Refining a nanobody against a Campylobacterales HPt domain protein

The target is an HPt domain-containing protein from Campylobacterales: MITTEAKIQTFEEVFTKLKGMLHLSDEVMIRLNNKFFESVSLTLTQLNEAVATTDYETIEMLAHSIKGSAGSLCYAEISDITETLEKHAHAKEDYAYQERYDELLEEFKRVQECYSLWKEKKGF

The starting binder is a nanobody of 120 residues: EVQLVESGGGLVQAGGSLRLSCAASGFGDGPDDAYWYRQAPGKEREWVAAIDLDDDTEYADSVKGRFTISRDNSKNTVYLQMNSLKPEDTAVYYCNVVNWDEHQPLHVYWGQGTQVTVSS

Predicted starting complex, target first:
């Protein structure tokens, strides 16, 4: 069982490391994360439909987009899952797209929850 | 090679106005996200304003309503219009650009700064 404090700590480690590497303020880092979560939430809705219809080209395109923004913010698990989706869709392979999408959605929700709890703790 | 060059700083009386410019070069399609920061003597550098590719803006509370960030993509230039200046706005102002890359942490660029001095 992951405690509220452990969720906040997990997020803070990634956030702080990246902020330090880039020499950005908390406010700018928060703006970038807000843009990420808003954009990926919308993209996940579209990706769900593409997965349900096995639209390879759309799966590839949307997974590529999420992979790029997640990689830029060092959300490695999200980036890894989307890379797998992109690769199999590019090759038009028979693959468990729905299962991987479900994993992606759960990881996204986990990271989003950690971010929200961290923001609340910091008074953002 | 990416370069950011700020200009437009100077000495101004309280209540006056200045317009800062940040000329960006080397970005191909131009900067994605642009920011102004400032650093007053003896203080930490602080964020002031933000603008993205869609011209969505955000401001620190201390400057909201007085400062306006904008961009001109034809000139690859970001502006900070500063009105109703106060002595508390005295600082070195820095332009900052953040561009996205799918395989690496964000690409972040800083200018050298331009001095703004507001006298009472």
């Amino acid at each position: 069982m992951i405690t509220t404090e452990a969720k906040i700590q997990t997020f803070e480690e990634v956030f702080t490391k990246l902020k330090g590497m880039l020499h950005l303020s908390d406010e700018v880092m928060i703006r970038l994360n807000n843009k990420f979560f808003e954009s990926v939430s919308l993209t996940l809705t579209q990706l769900n439909e593409a997965v349900a219809t096995t639209d390879y080209e759309t799966i590839e395109m949307l997974a590529h987009s999420i992979k790029g923004s997640a990689g830029s913010l060092c959300y490695a698990e999200i980036s890894d899952i989307t890379e797998t989706l992109e690769k199999h869709a590019h090759a038009k392979e028979d693959y468990a797209y729905q299962e991987r999408y479900d994993e992606l959605l759960e990881e996204f929700k986990r990271v989003q929850e950690c971010y929200s709890l961290w923001k609340e703790k910091k008074g953002f | 090679e990416v370069q950011l060059v700020e200009s437009g700083g100077g000495l101004v009386q309280a209540g006056g106005s200045l317009r800062l410019s940040c000329a960006a070069s080397g970005f191909g399609d131009g900067p994605d996200d642009a920011y102004w920061y400032r650093q007053a003597p003896g203080k930490e550098r602080e964020w002031v304003a933000a603008i993205d590719l869609d011209d969505d803006t955000e401001y620190a509370d201390s400057v909201k309503g007085r400062f306006t960030i904008s961009r001109d993509n034809s000139k690859n230039t970001v502006y900070l219009q500063m009105n109703s200046l106060k002595p508390e706005d005295t600082a070195v102002y820095y332009c900052n650009v953040v561009n996205w890359d799918e395989h690496q942490p964000l690409h972040v660029y800083w200018g050298q700064g331009t001095q703004v001095t507001v006298s009472s």

The site is mostly helical. The target's Leu22, Leu24, Val28, Leu32 and Leu73 form a hydrophobic patch, flanked by the positively charged Arg31 and Lys35 and by a stretch carrying His64, Ser65, Gly68, Ser69 and Ser72. The nanobody's CDR1 and CDR2 loops face the charges, its framework rests around Val28, and CDR3 covers the leucines and reaches toward His64. Numbering is sequential along each chain and follows no antibody scheme.

All structures and outcomes here are computational estimates, and none has been measured. Each candidate makes one or more swaps in the running best and is compared with it.

The first candidate combines P31F in CDR1, E58D in CDR2 and Q104G in CDR3, and it ranks higher than the start. Binder position 31 has no steady contact either way, and shortening Glu58 gives up a salt bridge to the target's Arg31. Gly104 only grazes the surface, while nearby Pro105 settles against target Gly68 and Leu106 stops packing against target Ser72. These contacts don't explain the gain or single out a swap. All three carry forward.

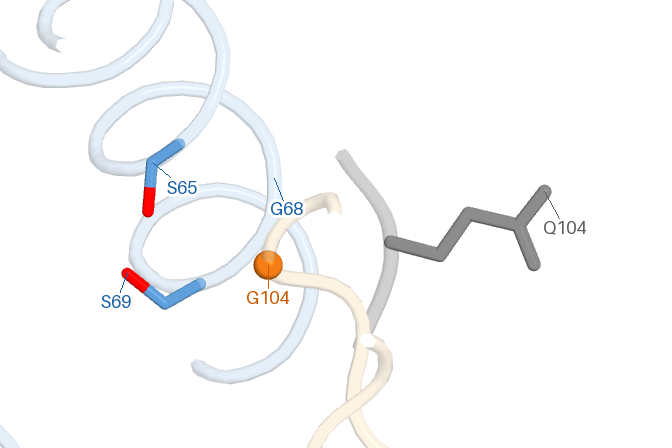
Q104G near target Ser65, Gly68 and Ser69, with the old binder laid onto the new pose, the old side chain gray, the new residue orange and the target's residues blue. Each close-up shows one of several predicted models, with close polar atoms joined by dashes; the discussion ignores those that don't recur across predictions.

With D52Q in CDR2, the modelled interaction gets weaker. Asp52 forms salt bridges with the target's Arg31 and Lys35, whereas neutral glutamine just leans on Arg31. The binder's Asp58 picks up a bridge to Arg31 and its Tyr37 a hydrogen bond to target Ser25, but these apparently cannot replace the lost charge. Asp52 stays.

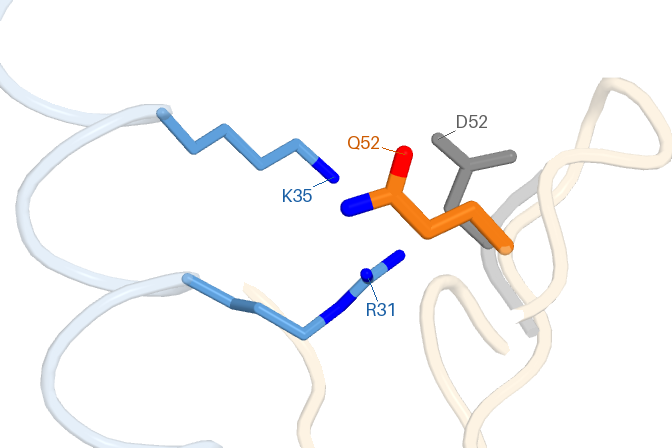
D52Q beside the target's Arg31 and Lys35.

Next come D33Y in CDR1 with V98F and P105W in CDR3, which rank far lower. The original residues meet the target's Lys35, Leu32 and Gly68 respectively, the first through a salt bridge. The new candidate cannot be placed reliably on the target and is dropped. Lost charge and crowding by three aromatic side chains are plausible causes, but only guesses.

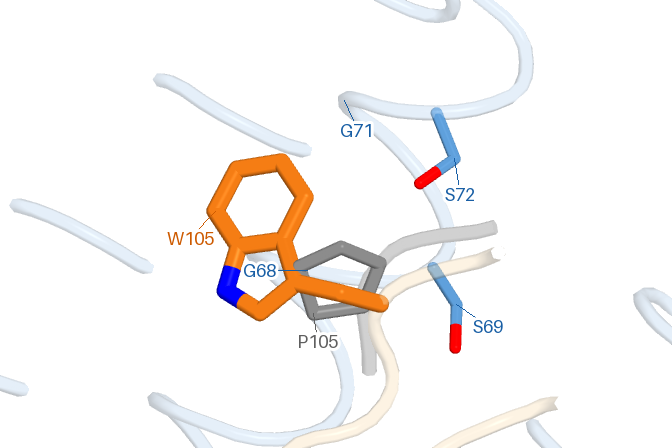
P105W with target residues Gly68, Ser69, Gly71 and Ser72.

The CDR3 swaps G104L, L106F and V108T are predicted to destabilize the complex greatly. Leu104 finds no lasting partner. Phe106 rests against target Ser72, without the leucine's backbone hydrogen bond to it or its contact with Leu32. The more polar Thr108 keeps target Leu22 but loses Leu24. Poorer coverage of the hydrophobic patch may be responsible, though no single swap can be blamed, and the set is discarded.

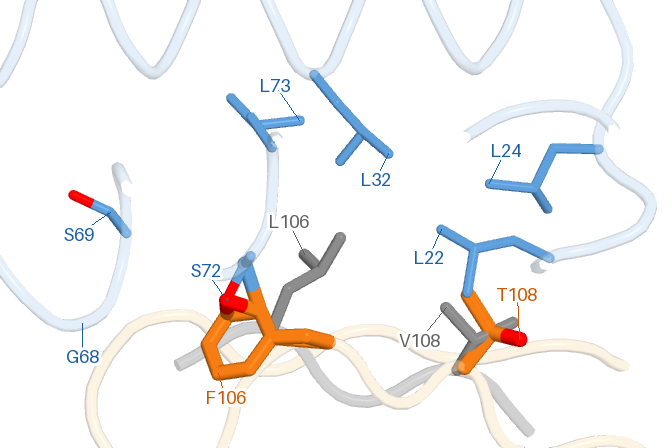
L106F and V108T among the target's Leu22, Leu24, Leu32, Ser72 and Leu73.

On its own, P105A in CDR3 makes the modelled interaction stronger. Proline sits against target Gly68, while alanine only brushes Gly68, Ser69 and Ser72. Two positions away, however, the binder's His103 gains a hydrogen bond to target His64. Proline's ring restricts the backbone, so removing it may let the loop settle more favorably. Ala105 joins the running best.

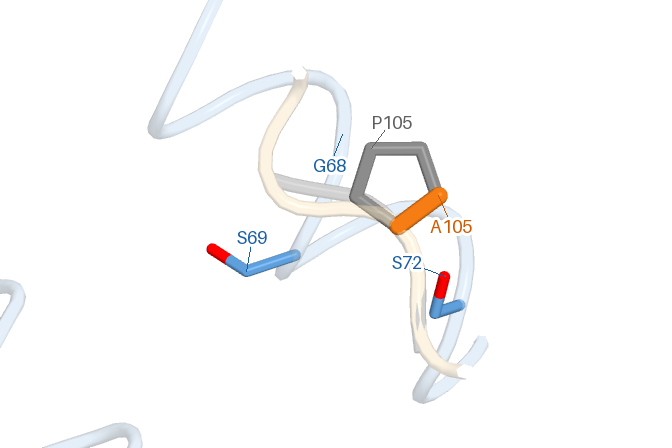
P105A next to the target's Gly68, Ser69 and Ser72.

The candidate carrying W100N, also in CDR3, ranks lower. Tryptophan's broad ring lies against the target's Ser69 and Leu73, and asparagine holds no steady contact. It is probably too short and polar for this surface, so Trp100 remains.

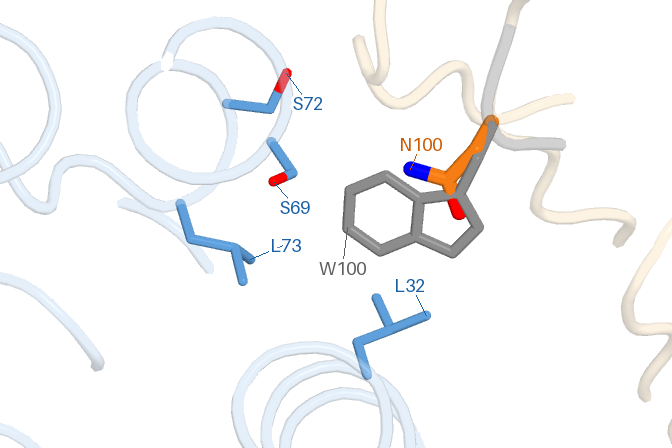
W100N with target Leu32, Ser69, Ser72 and Leu73.

In CDR2, D56S leaves the ranking about the same. Asp56 has a salt bridge to target Arg31 in the running best, and serine hardly reaches that residue. The bridge seems dispensable, perhaps because other binder acids lie nearby. With nothing gained, the swap is not kept.

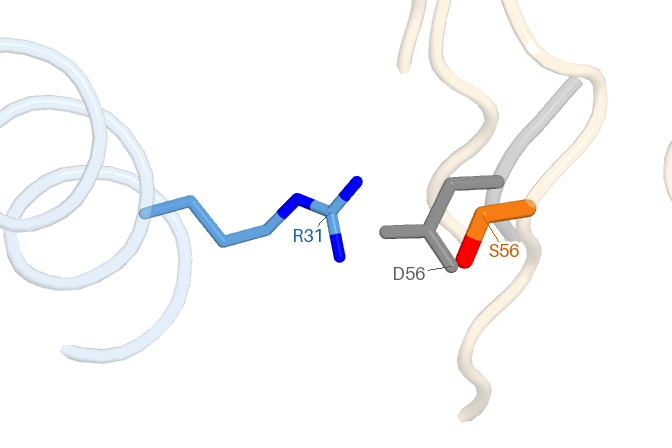
D56S beside the target's Arg31.

Tried alone, L106F in CDR3 is predicted to stabilize the complex. Leucine touches target Leu32 and makes a backbone hydrogen bond to Ser72. Phenylalanine keeps that bond and nestles against Leu22, Leu32, Ser72 and Leu73, suggesting that the larger ring fills the hydrophobic patch more fully. The binder's Trp100 shifts from target Ser69 and Leu73 to Lys35, and Ala105 closes onto target Gly68. This becomes the running best, so the earlier loss involving L106F probably came from its companions or the combination.

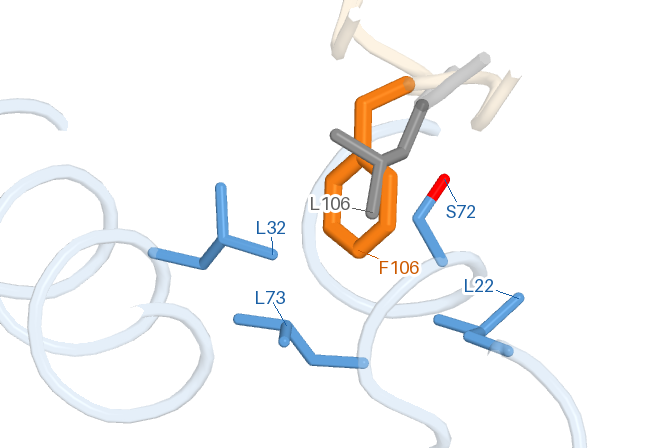
L106F among target Leu22, Leu32, Ser72 and Leu73.

At the same position, F106Y makes the modelled interaction much weaker. Tyrosine keeps all of phenylalanine's contacts and even adds a hydrogen bond to the backbone of target Ser72, so the contacts alone don't explain the drop. One possibility is that burying a hydroxyl among leucines costs more than the new bond repays. Phe106 is retained.

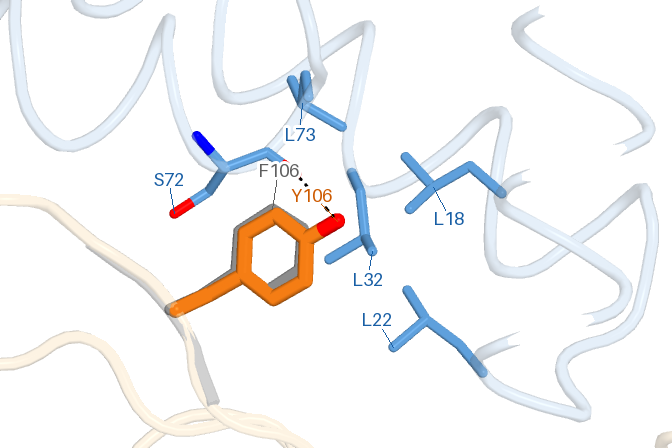
F106Y with the target's Leu18, Leu22, Leu32, Ser72 and Leu73.

Another CDR3 swap, H103Y, ranks lower. Histidine both presses against target His64 and hydrogen bonds to it, while tyrosine preserves only the packing. Its longer side chain likely puts the polar group out of position, and His103 stays.

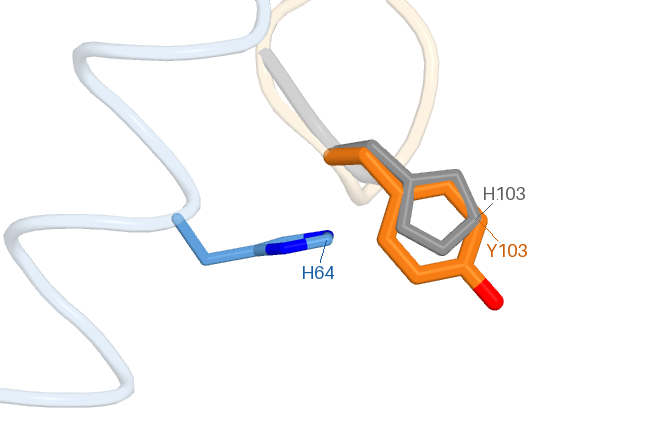
H103Y next to target His64.

Lengthening a CDR2 acid with D52E has no clear effect on the modelled interaction. Asp52 at this stage pairs only with target Lys35. Glutamate reaches Arg31 as well, as does the binder's Asp58, but Ala50 and Val98 lose their packing against target Arg31 and Leu32. The changes may cancel, and Asp52 is kept. Set beside D52Q, this suggests that charge matters more here than length.

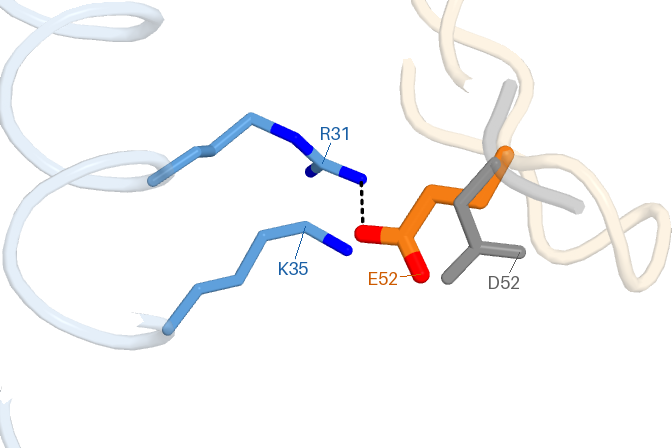
D52E with the target's Arg31 and Lys35.

A candidate with D58S in CDR2 plus W100F and V108L in CDR3 ranks far lower. Position 58 still only skims target Arg31, and Leu108 touches the same leucines as valine. Phe100, though, loses tryptophan's hold on target Leu32 and Lys35. The binder's Tyr37 and Val98 also come away from target Leu24 and Leu32, and its Trp110 loses a hydrogen bond to the Leu22 backbone. The loosening is too widespread to pin on one swap, and none is adopted.

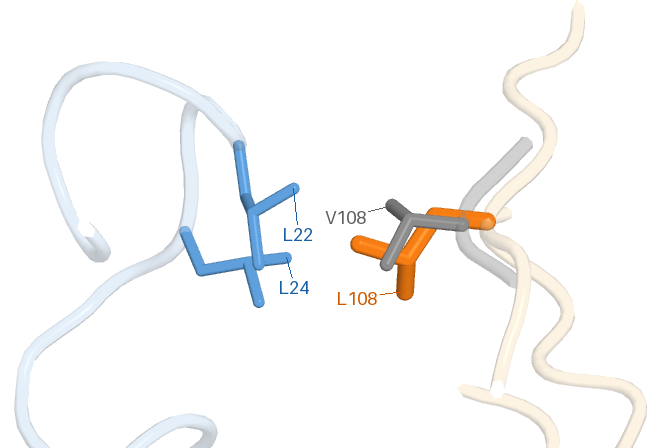
V108L beside target Leu22 and Leu24.

At the base of CDR3, N96K is predicted to destabilize the complex severely. Asn96 makes only glancing contact with target Leu24, and the lysine version yields no trustworthy pose to inspect. A long, charged side chain may be hard to accommodate beside the hydrophobic patch. The running best keeps asparagine.

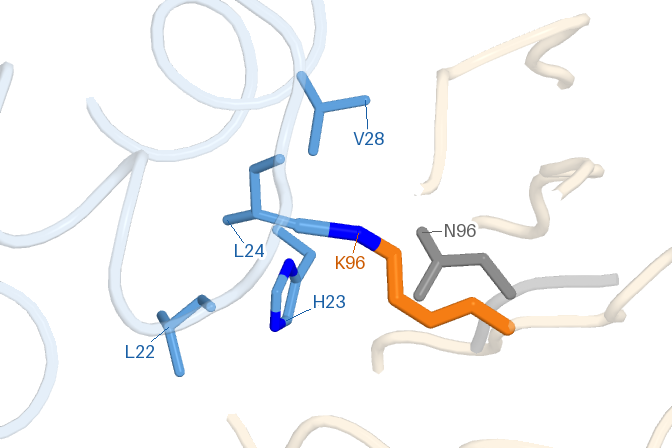
N96K with the target's Leu22, His23, Leu24 and Val28.

Together, F31I in CDR1 and H103D and G104M in CDR3 rank about level with the running best. Binder position 31 again has no steady partner. Asp103 preserves both the packing and the hydrogen bond with target His64, which fits the idea that the bond matters more than the ring. Met104 keeps the backbone-to-backbone hydrogen bond that glycine now makes with target Ser69 and adds contact with Ser65. The swaps are not carried forward.

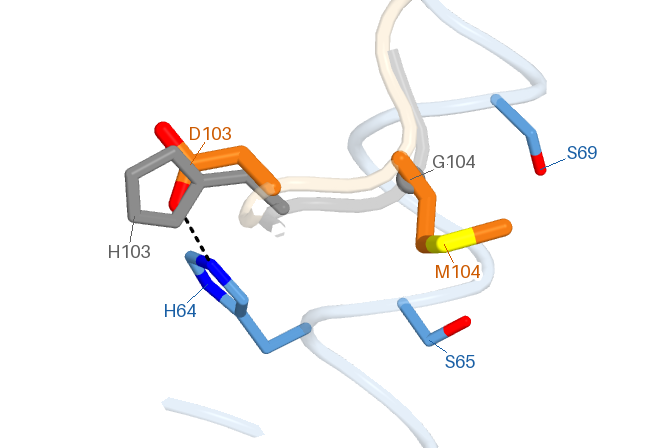
H103D and G104M near target His64, Ser65 and Ser69.

The modelled interaction gets far weaker with V108G in CDR3. Valine fits against the target's Leu22 and Leu24, and glycine has no side chain to do so. The binder's Trp110 also loses its bond to the Leu22 backbone, while Trp100 moves from target Lys35 to Ser69. Val108 stays, and it appears both to cover the leucines and to steady its neighbors.

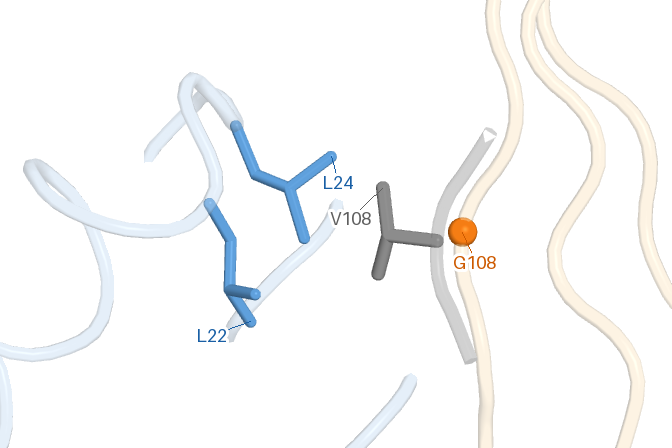
V108G with the target's Leu22 and Leu24.

Combining A50V and D52S in CDR2 with N96L in CDR3 ranks much lower. Val50 still lies against target Arg31, and Leu96 now packs against Leu24, but Ser52 gives up the salt bridge to Lys35. Although the binder's Asp33 gains a bridge to Arg31, its Tyr37, Trp47 and Val98 lose packing against target Leu24, Val28 and Leu32. The missing charge and the added bulk could both contribute, and the candidate is set aside.

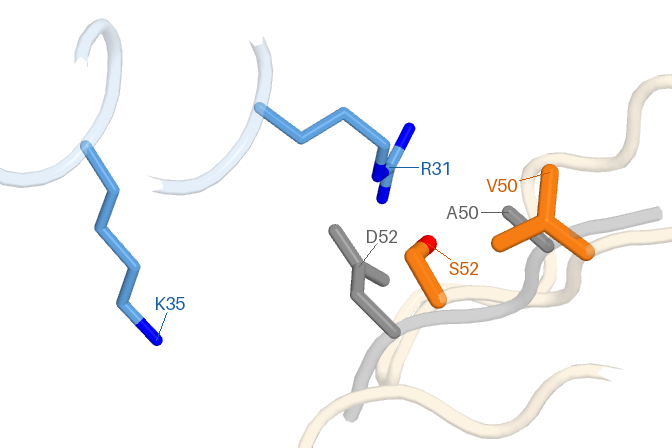
A50V and D52S beside target Arg31 and Lys35.

In CDR1, Y35W is predicted to destabilize the complex sharply. Either ring touches target Val28, but with tryptophan the binder's Trp47 loses Val28, Val98 loses target Leu32 and Asp52 loses its bridge to target Lys35. The bigger ring may wedge the surrounding surfaces apart, and Tyr35 remains.

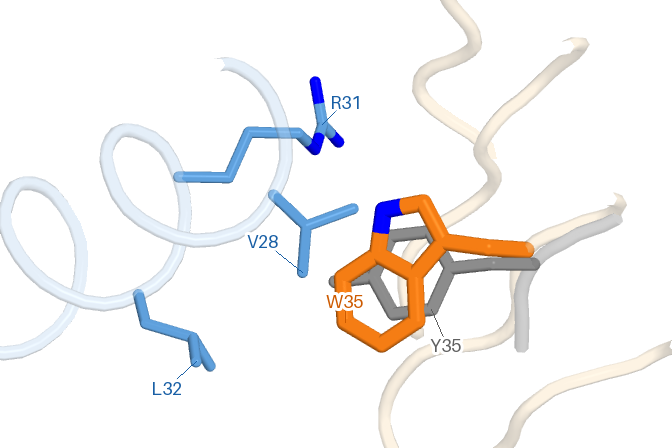
Y35W with the target's Val28, Arg31 and Leu32.

The best design overall carries P31F, E58D, Q104G, P105A and L106F, and it ranks far higher than the start, with a confidently predicted interface.

Its sequence is: EVQLVESGGGLVQAGGSLRLSCAASGFGDGFDDAYWYRQAPGKEREWVAAIDLDDDTDYADSVKGRFTISRDNSKNTVYLQMNSLKPEDTAVYYCNVVNWDEHGAFHVYWGQGTQVTVSS

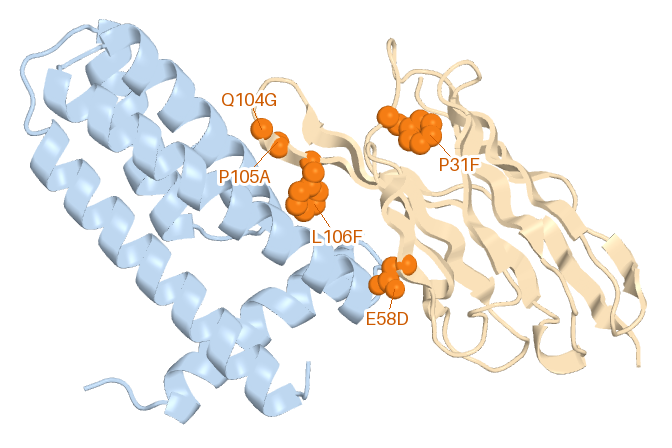
The whole final complex, with the target pale blue, the binder pale orange and the side chains that differ from the start as orange spheres.

Against this target, the predictions favor closely fitted, nonpolar coverage of the leucine patch. On the binder, that means phenylalanine at 106, valine at 108 against target Leu22 and Leu24, and Val98 and the large Trp100 against target Leu32. The binder's Tyr35, Tyr37 and Trp47 gather around target Val28, and its Trp110 bonds to the Leu22 backbone, although the three framework residues among these are never varied.

Around that core, the predictions favor an acid at binder position 52, which joins Asp33 in pairing with target Lys35, and a side chain at 103 that can hydrogen bond to target His64. Alanine is preferred to proline at 105. Salt bridges from 56 and 58 to target Arg31 appear optional. The changes to avoid are a hydroxyl on the ring at 106, a neutral residue at 52, much smaller side chains at 100 or 108, lysine at 96 and tryptophan at 35.